Nanobody variants against a bacterial methyltransferase

Target methyltransferase, possibly a single domain: MSNDTATATTTQSTWVASGPAGAVGSIHRTGDGFAIRVGREADYHGAYPTLDVAKRAMHAALGPGADRPEFTEH

Starting nanobody, numbered sequentially along the chain: QVQLVESGGGLVQAGGSLRLACIASGRYFVLYDVAWFRQAPGKEREFVAAIEWDGEKTYYGESVKGRFTISRDNAKNTVYLQMNRLKPEDTAVYFCAARQPSSLSPRDPSAWSFWGQGTQVTVSS

All structures and binding outcomes here were computed, and none was measured in an assay.

Variant 1. R27->Y + P101->L had an unfavorable predicted effect on binding. In the starting binder, R27 in CDR1 grazed target E41, while P101 in CDR3 lay against target Y48 and formed a backbone-to-backbone hydrogen bond with target A47. The variant could not be placed reliably, so neither change could be singled out. The starting design remained the current lead.

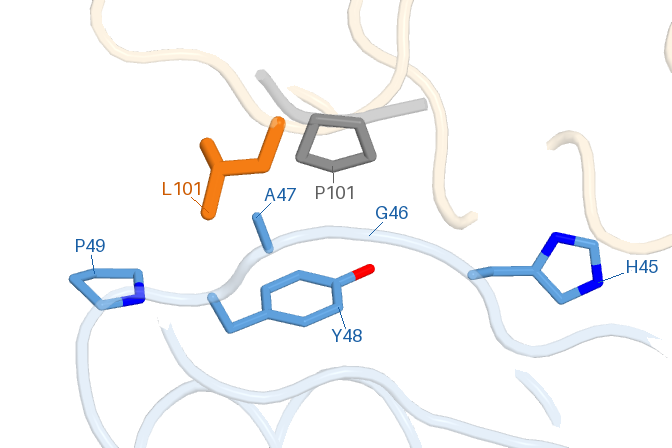
P101->L near target G46, A47 and Y48, with the old side chain gray, the new one orange and target residues blue. In every panel, a dashed line is a polar contact in that particular model; a bond that most other predictions lack is treated as absent in the text.

Variant 2. With Y28->L in CDR1, predicted target engagement improved over the current lead. The tyrosine had rested against target V38, E41 and A61, whereas leucine touched only A61. Fewer contacts did not explain the gain, though the bulky ring may have been an awkward fit. L28 was carried forward.

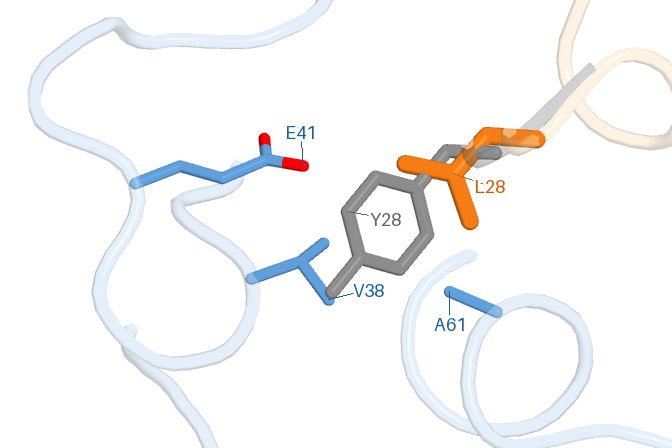
Y28->L beside target V38, E41 and A61.

Variant 3. For L28->R + L31->I, both in CDR1, predicted binding grew stronger. R28 kept the contact with target A61, reached V38 and formed a salt bridge with E41, as suits a long side chain with a positive tip. I31 stayed against target helix residues A57 and A61 but lost the leucine's packing and backbone hydrogen bond with target H45.

Elsewhere, binder S103 gained packing and a hydrogen bond with target D32. Binder R27 lost a salt bridge to E41, and binder Y32 and Q100 lost their packing and hydrogen bond, respectively, with H45. Both changes were kept, with their separate contributions unresolved.

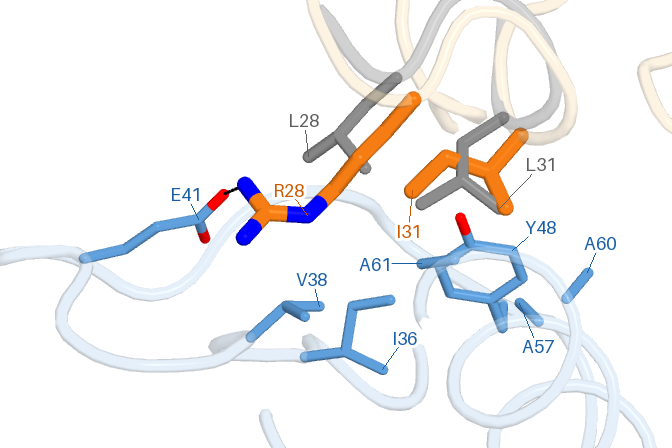
L28->R and L31->I among target V38, E41, A57 and A61.

Variant 4. Carrying Q100->R + P101->L in CDR3, the binder was predicted to bind worse than the current lead. Q100 had only brushed target I36, H45, G46 and Y48; arginine lay against H45 and paired with target E41. L101 preserved the backbone bond to target A47 and packed against both A47 and Y48. These added contacts did not account for the decline, and the pair was dropped.

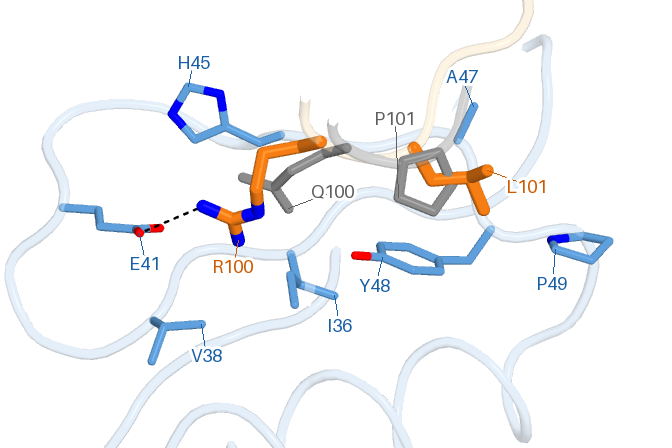
Q100->R and P101->L near target E41, H45, A47 and Y48.

Variant 5. With I31->L + P101->L applied, expected binding was greatly reduced. In the current lead, binder I31 met target A57 and A61, and binder P101 met target A47 and Y48. Both replacements were hydrophobic, but no dependable binding orientation emerged to show what had shifted. Neither was retained.

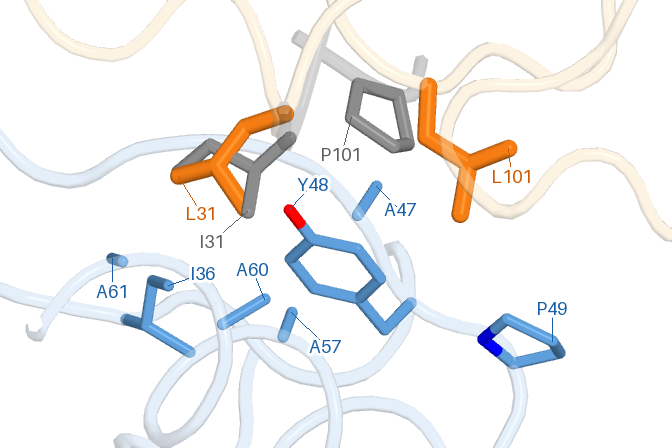
I31->L and P101->L with target A47, Y48, A57 and A61.

Variant 6. Once I31->P + D54->F were made, the modelled interaction was severely undermined. The variant's position on the target was uncertain. Phenylalanine could not replace the salt bridge from D54 in CDR2 to target R56, and proline may have distorted CDR1 where I31 had met target A57 and A61. Either could have been responsible, and both were discarded.

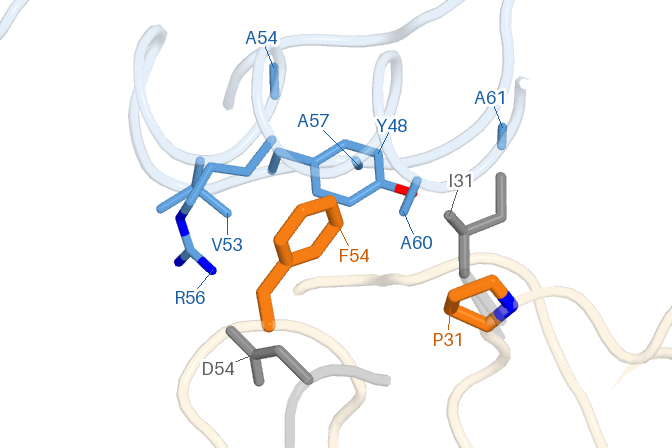
I31->P and D54->F laid onto the earlier design's pose, near target R56, A57 and A61.

Variant 7. Q100->R alone had essentially no predicted effect on binding. Arginine again replaced glutamine's glancing contacts with packing on target H45 and a salt bridge to target E41. However, binder R28 lost its own bridge to E41 and gained a hydrogen bond to the backbone of target A61, so one charge pair may simply have replaced another. The current lead stood. By comparison, the decline in variant 4 pointed to P101->L.

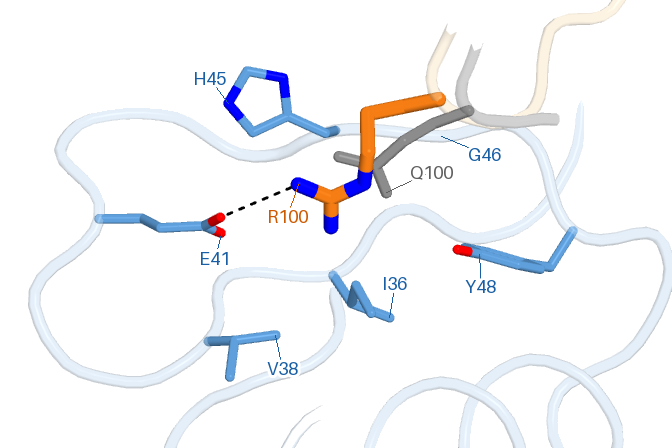
Q100->R near target E41, H45 and Y48.

Variant 8. With P101->L + S103->A in CDR3, predicted engagement was comparable to the current lead. L101 kept the backbone bond to target A47 and the packing on Y48, and added packing on A47. A103 still touched target D32 but lacked serine's hydroxyl for the hydrogen bond, while binder Q100 gained a hydrogen bond to target Y48. Gains and losses may have balanced, and the pair was not adopted.

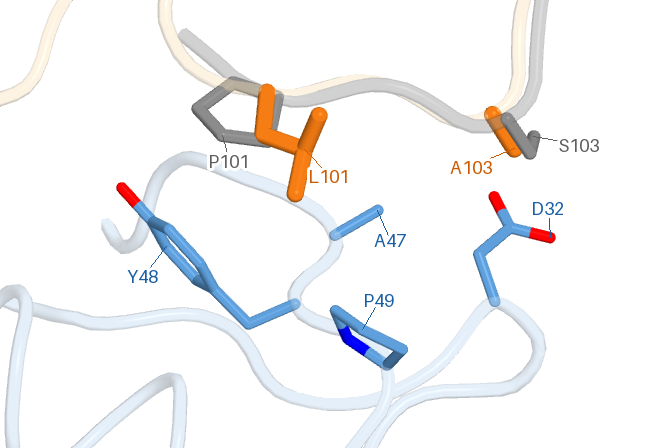
P101->L and S103->A with target D32, A47 and Y48.

Variant 9. For R27->Y, the computed strength of binding persisted at about the same level. Neither arginine nor tyrosine made a lasting target contact from this CDR1 position, which probably explained why the charge could be spared. R27 stayed.

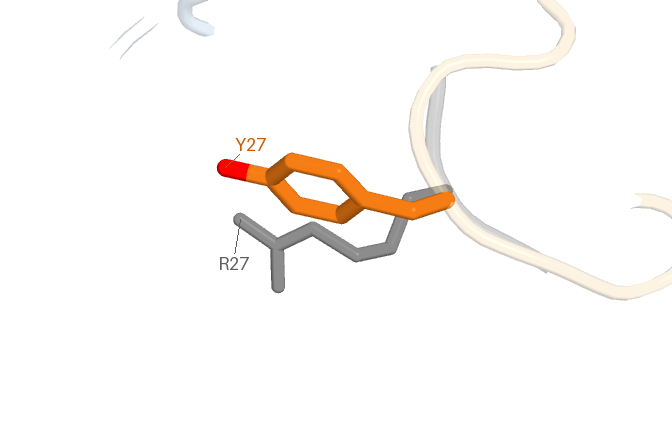
R27->Y, with no target residue close enough to be drawn.

Variant 10. Carrying I31->L + Q100->R, the binder was predicted to bind far better than the current lead. L31 packed against target A57 and A61, as isoleucine had. R100 exchanged glutamine's light contacts for packing on target H45 and a salt bridge with E41, which binder R28 also engaged in this design.

Since Q100->R alone had been neutral, leucine mattered in this background, perhaps because its branching farther from the backbone fitted the helix better. It had not helped alongside P101->L in variant 5, so its benefit appeared to depend on context. This variant became the current lead.

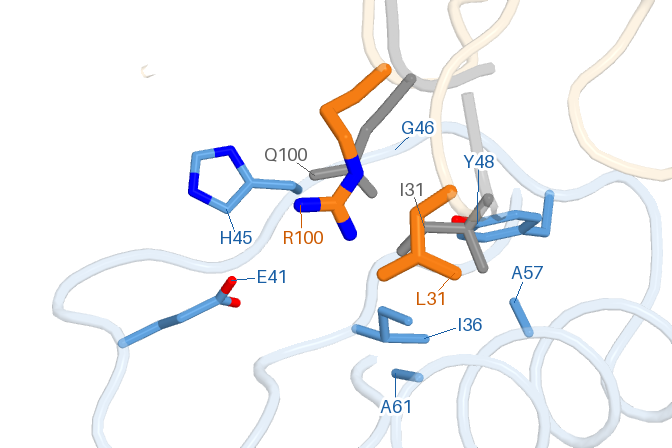
I31->L and Q100->R among target E41, H45, A57 and A61.

Variant 11. With P101->L + S102->T applied in CDR3, predicted binding was reduced. L101 retained the backbone bond to target A47 and the contact with Y48, but traded proline's packing on target G46 for packing on A47. Position 102 only skimmed A47 as either serine or threonine, so the extra methyl group brought no clear contact. The pair was set aside.

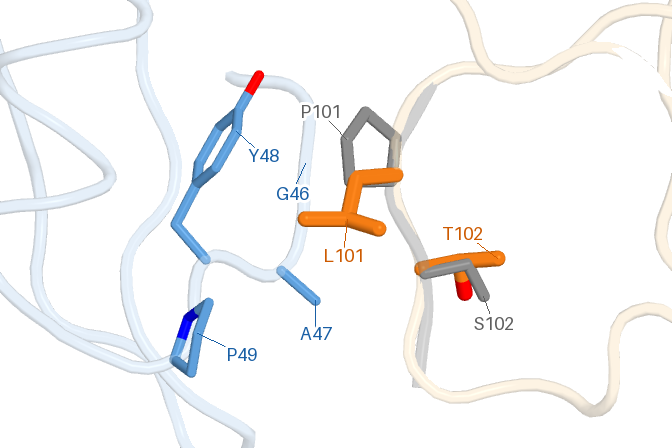
P101->L and S102->T beside target G46, A47 and Y48.

Variant 12. Once P101->L was made alone, the modelled interaction was weakened. Packing again moved from target G46 to A47, with the backbone bond and the Y48 contact intact. Proline's ring may have helped hold CDR3 in shape against this target loop, although variant 8 suggested that other changes could offset its loss. P101 was kept.

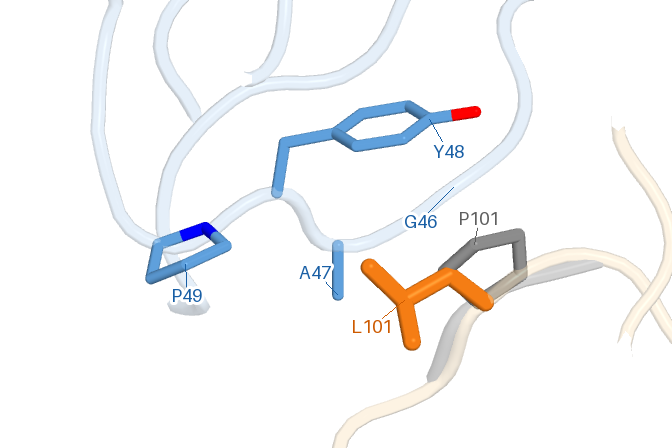
P101->L against target G46, A47 and Y48.

Variant 13. R28->N + W53->F had a strongly unfavorable predicted effect on binding. R28 had lain against target V38 and paired with E41, while W53 in CDR2 had covered target Y48, R56 and A57. No reliable pose was obtained. Asparagine is shorter and uncharged, and phenylalanine offers less aromatic surface, so either change could have loosened the fit. Both were rejected.

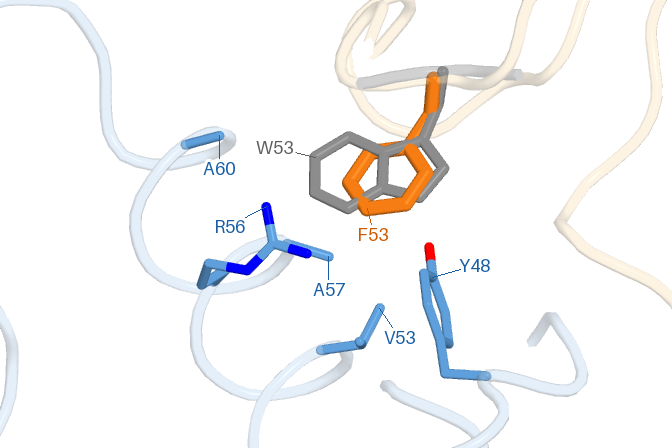
W53->F near target Y48, R56 and A57.

Variant 14. With R100->S + P101->L, predicted engagement fell far below the current lead, and the binder's placement became uncertain. Serine lacked the reach and charge with which R100 had met target H45 and E41. That loss probably added to the cost of replacing P101 beside target G46 and Y48, since P101->L alone had done less damage. The current lead was unchanged.

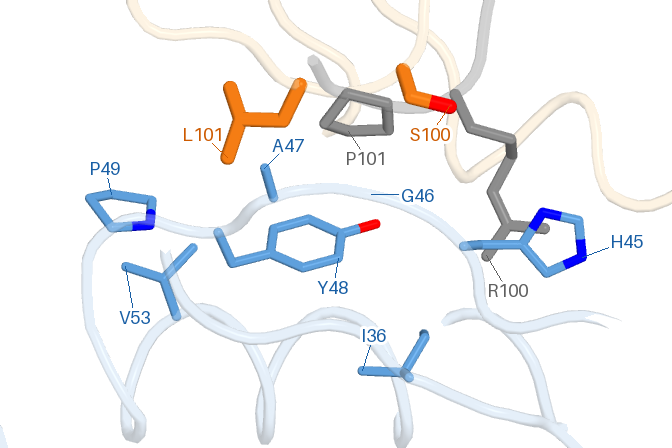
R100->S and P101->L near target H45, G46, A47 and Y48.

Variant 15. For L31->Q + S102->L, the expected strength of binding shrank sharply. The complex could not be modelled with confidence. A polar amide was plausibly a poor substitute for leucine against the methyl groups of target A57 and A61, but the added bulk at binder position 102, where serine had grazed target A47, could also have contributed. Neither change was kept.

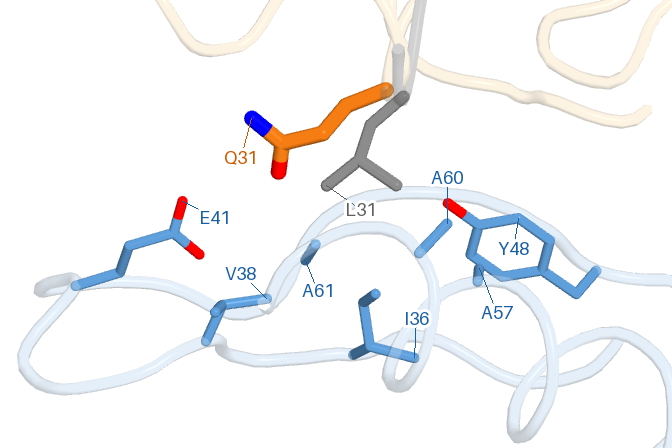
L31->Q laid onto the earlier design's pose, near target A57, A60 and A61.

Variant 16. Carrying S102->T alone, the binder was predicted to bind worse than the current lead. Both residues made only marginal contact with target A47, so the contacts gave no explanation. Threonine's branching may have disturbed the shape of CDR3. S102 was retained.

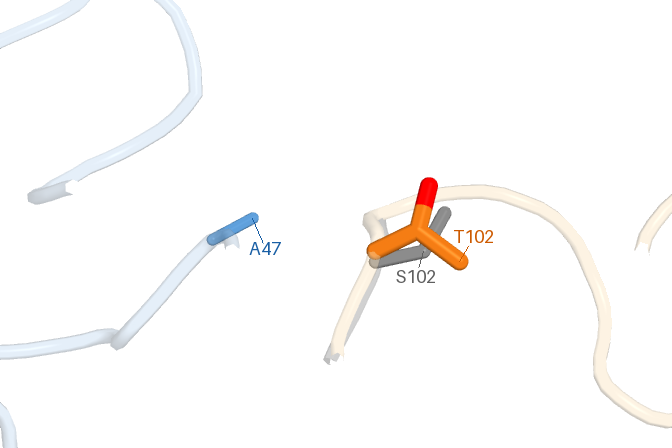
S102->T beside target A47.

Variant 17. With R27->Y applied, expected binding was maintained at roughly the level of the current lead. Arginine had made no persistent target contact, whereas tyrosine now lay against target E41 and formed a hydrogen bond with it. The new contacts brought no clear benefit, and the change was not adopted.

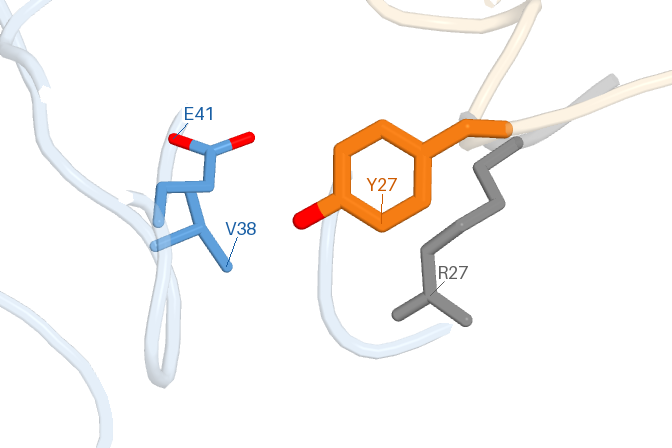
R27->Y near target V38 and E41.

The best design overall was variant 10, predicted to bind far better than the starting nanobody and modelled with a confident interface. Its net changes were Y28->R + Q100->R, since position 31 had returned to leucine.

Final sequence: QVQLVESGGGLVQAGGSLRLACIASGRRFVLYDVAWFRQAPGKEREFVAAIEWDGEKTYYGESVKGRFTISRDNAKNTVYLQMNRLKPEDTAVYFCAARRPSSLSPRDPSAWSFWGQGTQVTVSS

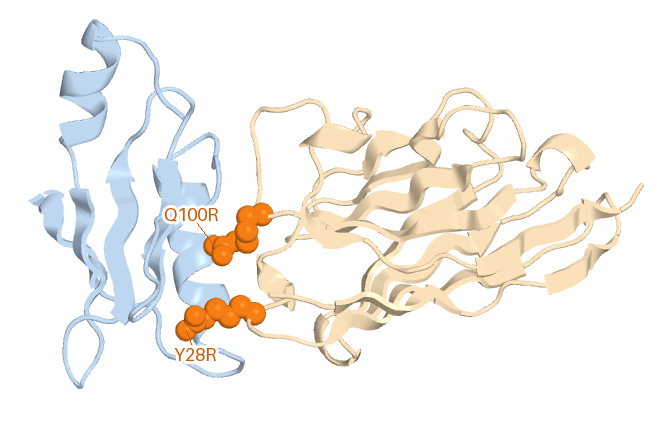
The final complex, with the target pale blue, the binder pale orange and the side chains that differ from the start as orange spheres.

For this target, the predictions favored long, positively charged side chains at binder positions 28 and 100, both pairing with target E41 while lying against V38 and H45, respectively. They favored hydrophobic contact with the target helix, through binder L31 on A57 and A61 and binder V30 on A60. In CDR2, the preferred design kept a large aromatic, W53, over target Y48, R56 and A57, and an acid, D54, opposite R56, although neither was changed in isolation. In CDR3, the predictions favored proline at 101, bonded through its backbone to target A47, and serine at 102. Binder S103 hydrogen-bonded to target D32, but alanine was tolerated there in one combination, and position 27 accepted arginine or tyrosine.

The predictions argued against leucine at binder position 101 and threonine at 102. Less certainly, because they came only in pairs, they also disfavored proline or glutamine at 31, leucine at 102, phenylalanine at 53 or 54, and short, uncharged polar residues in place of the arginines at 28 and 100.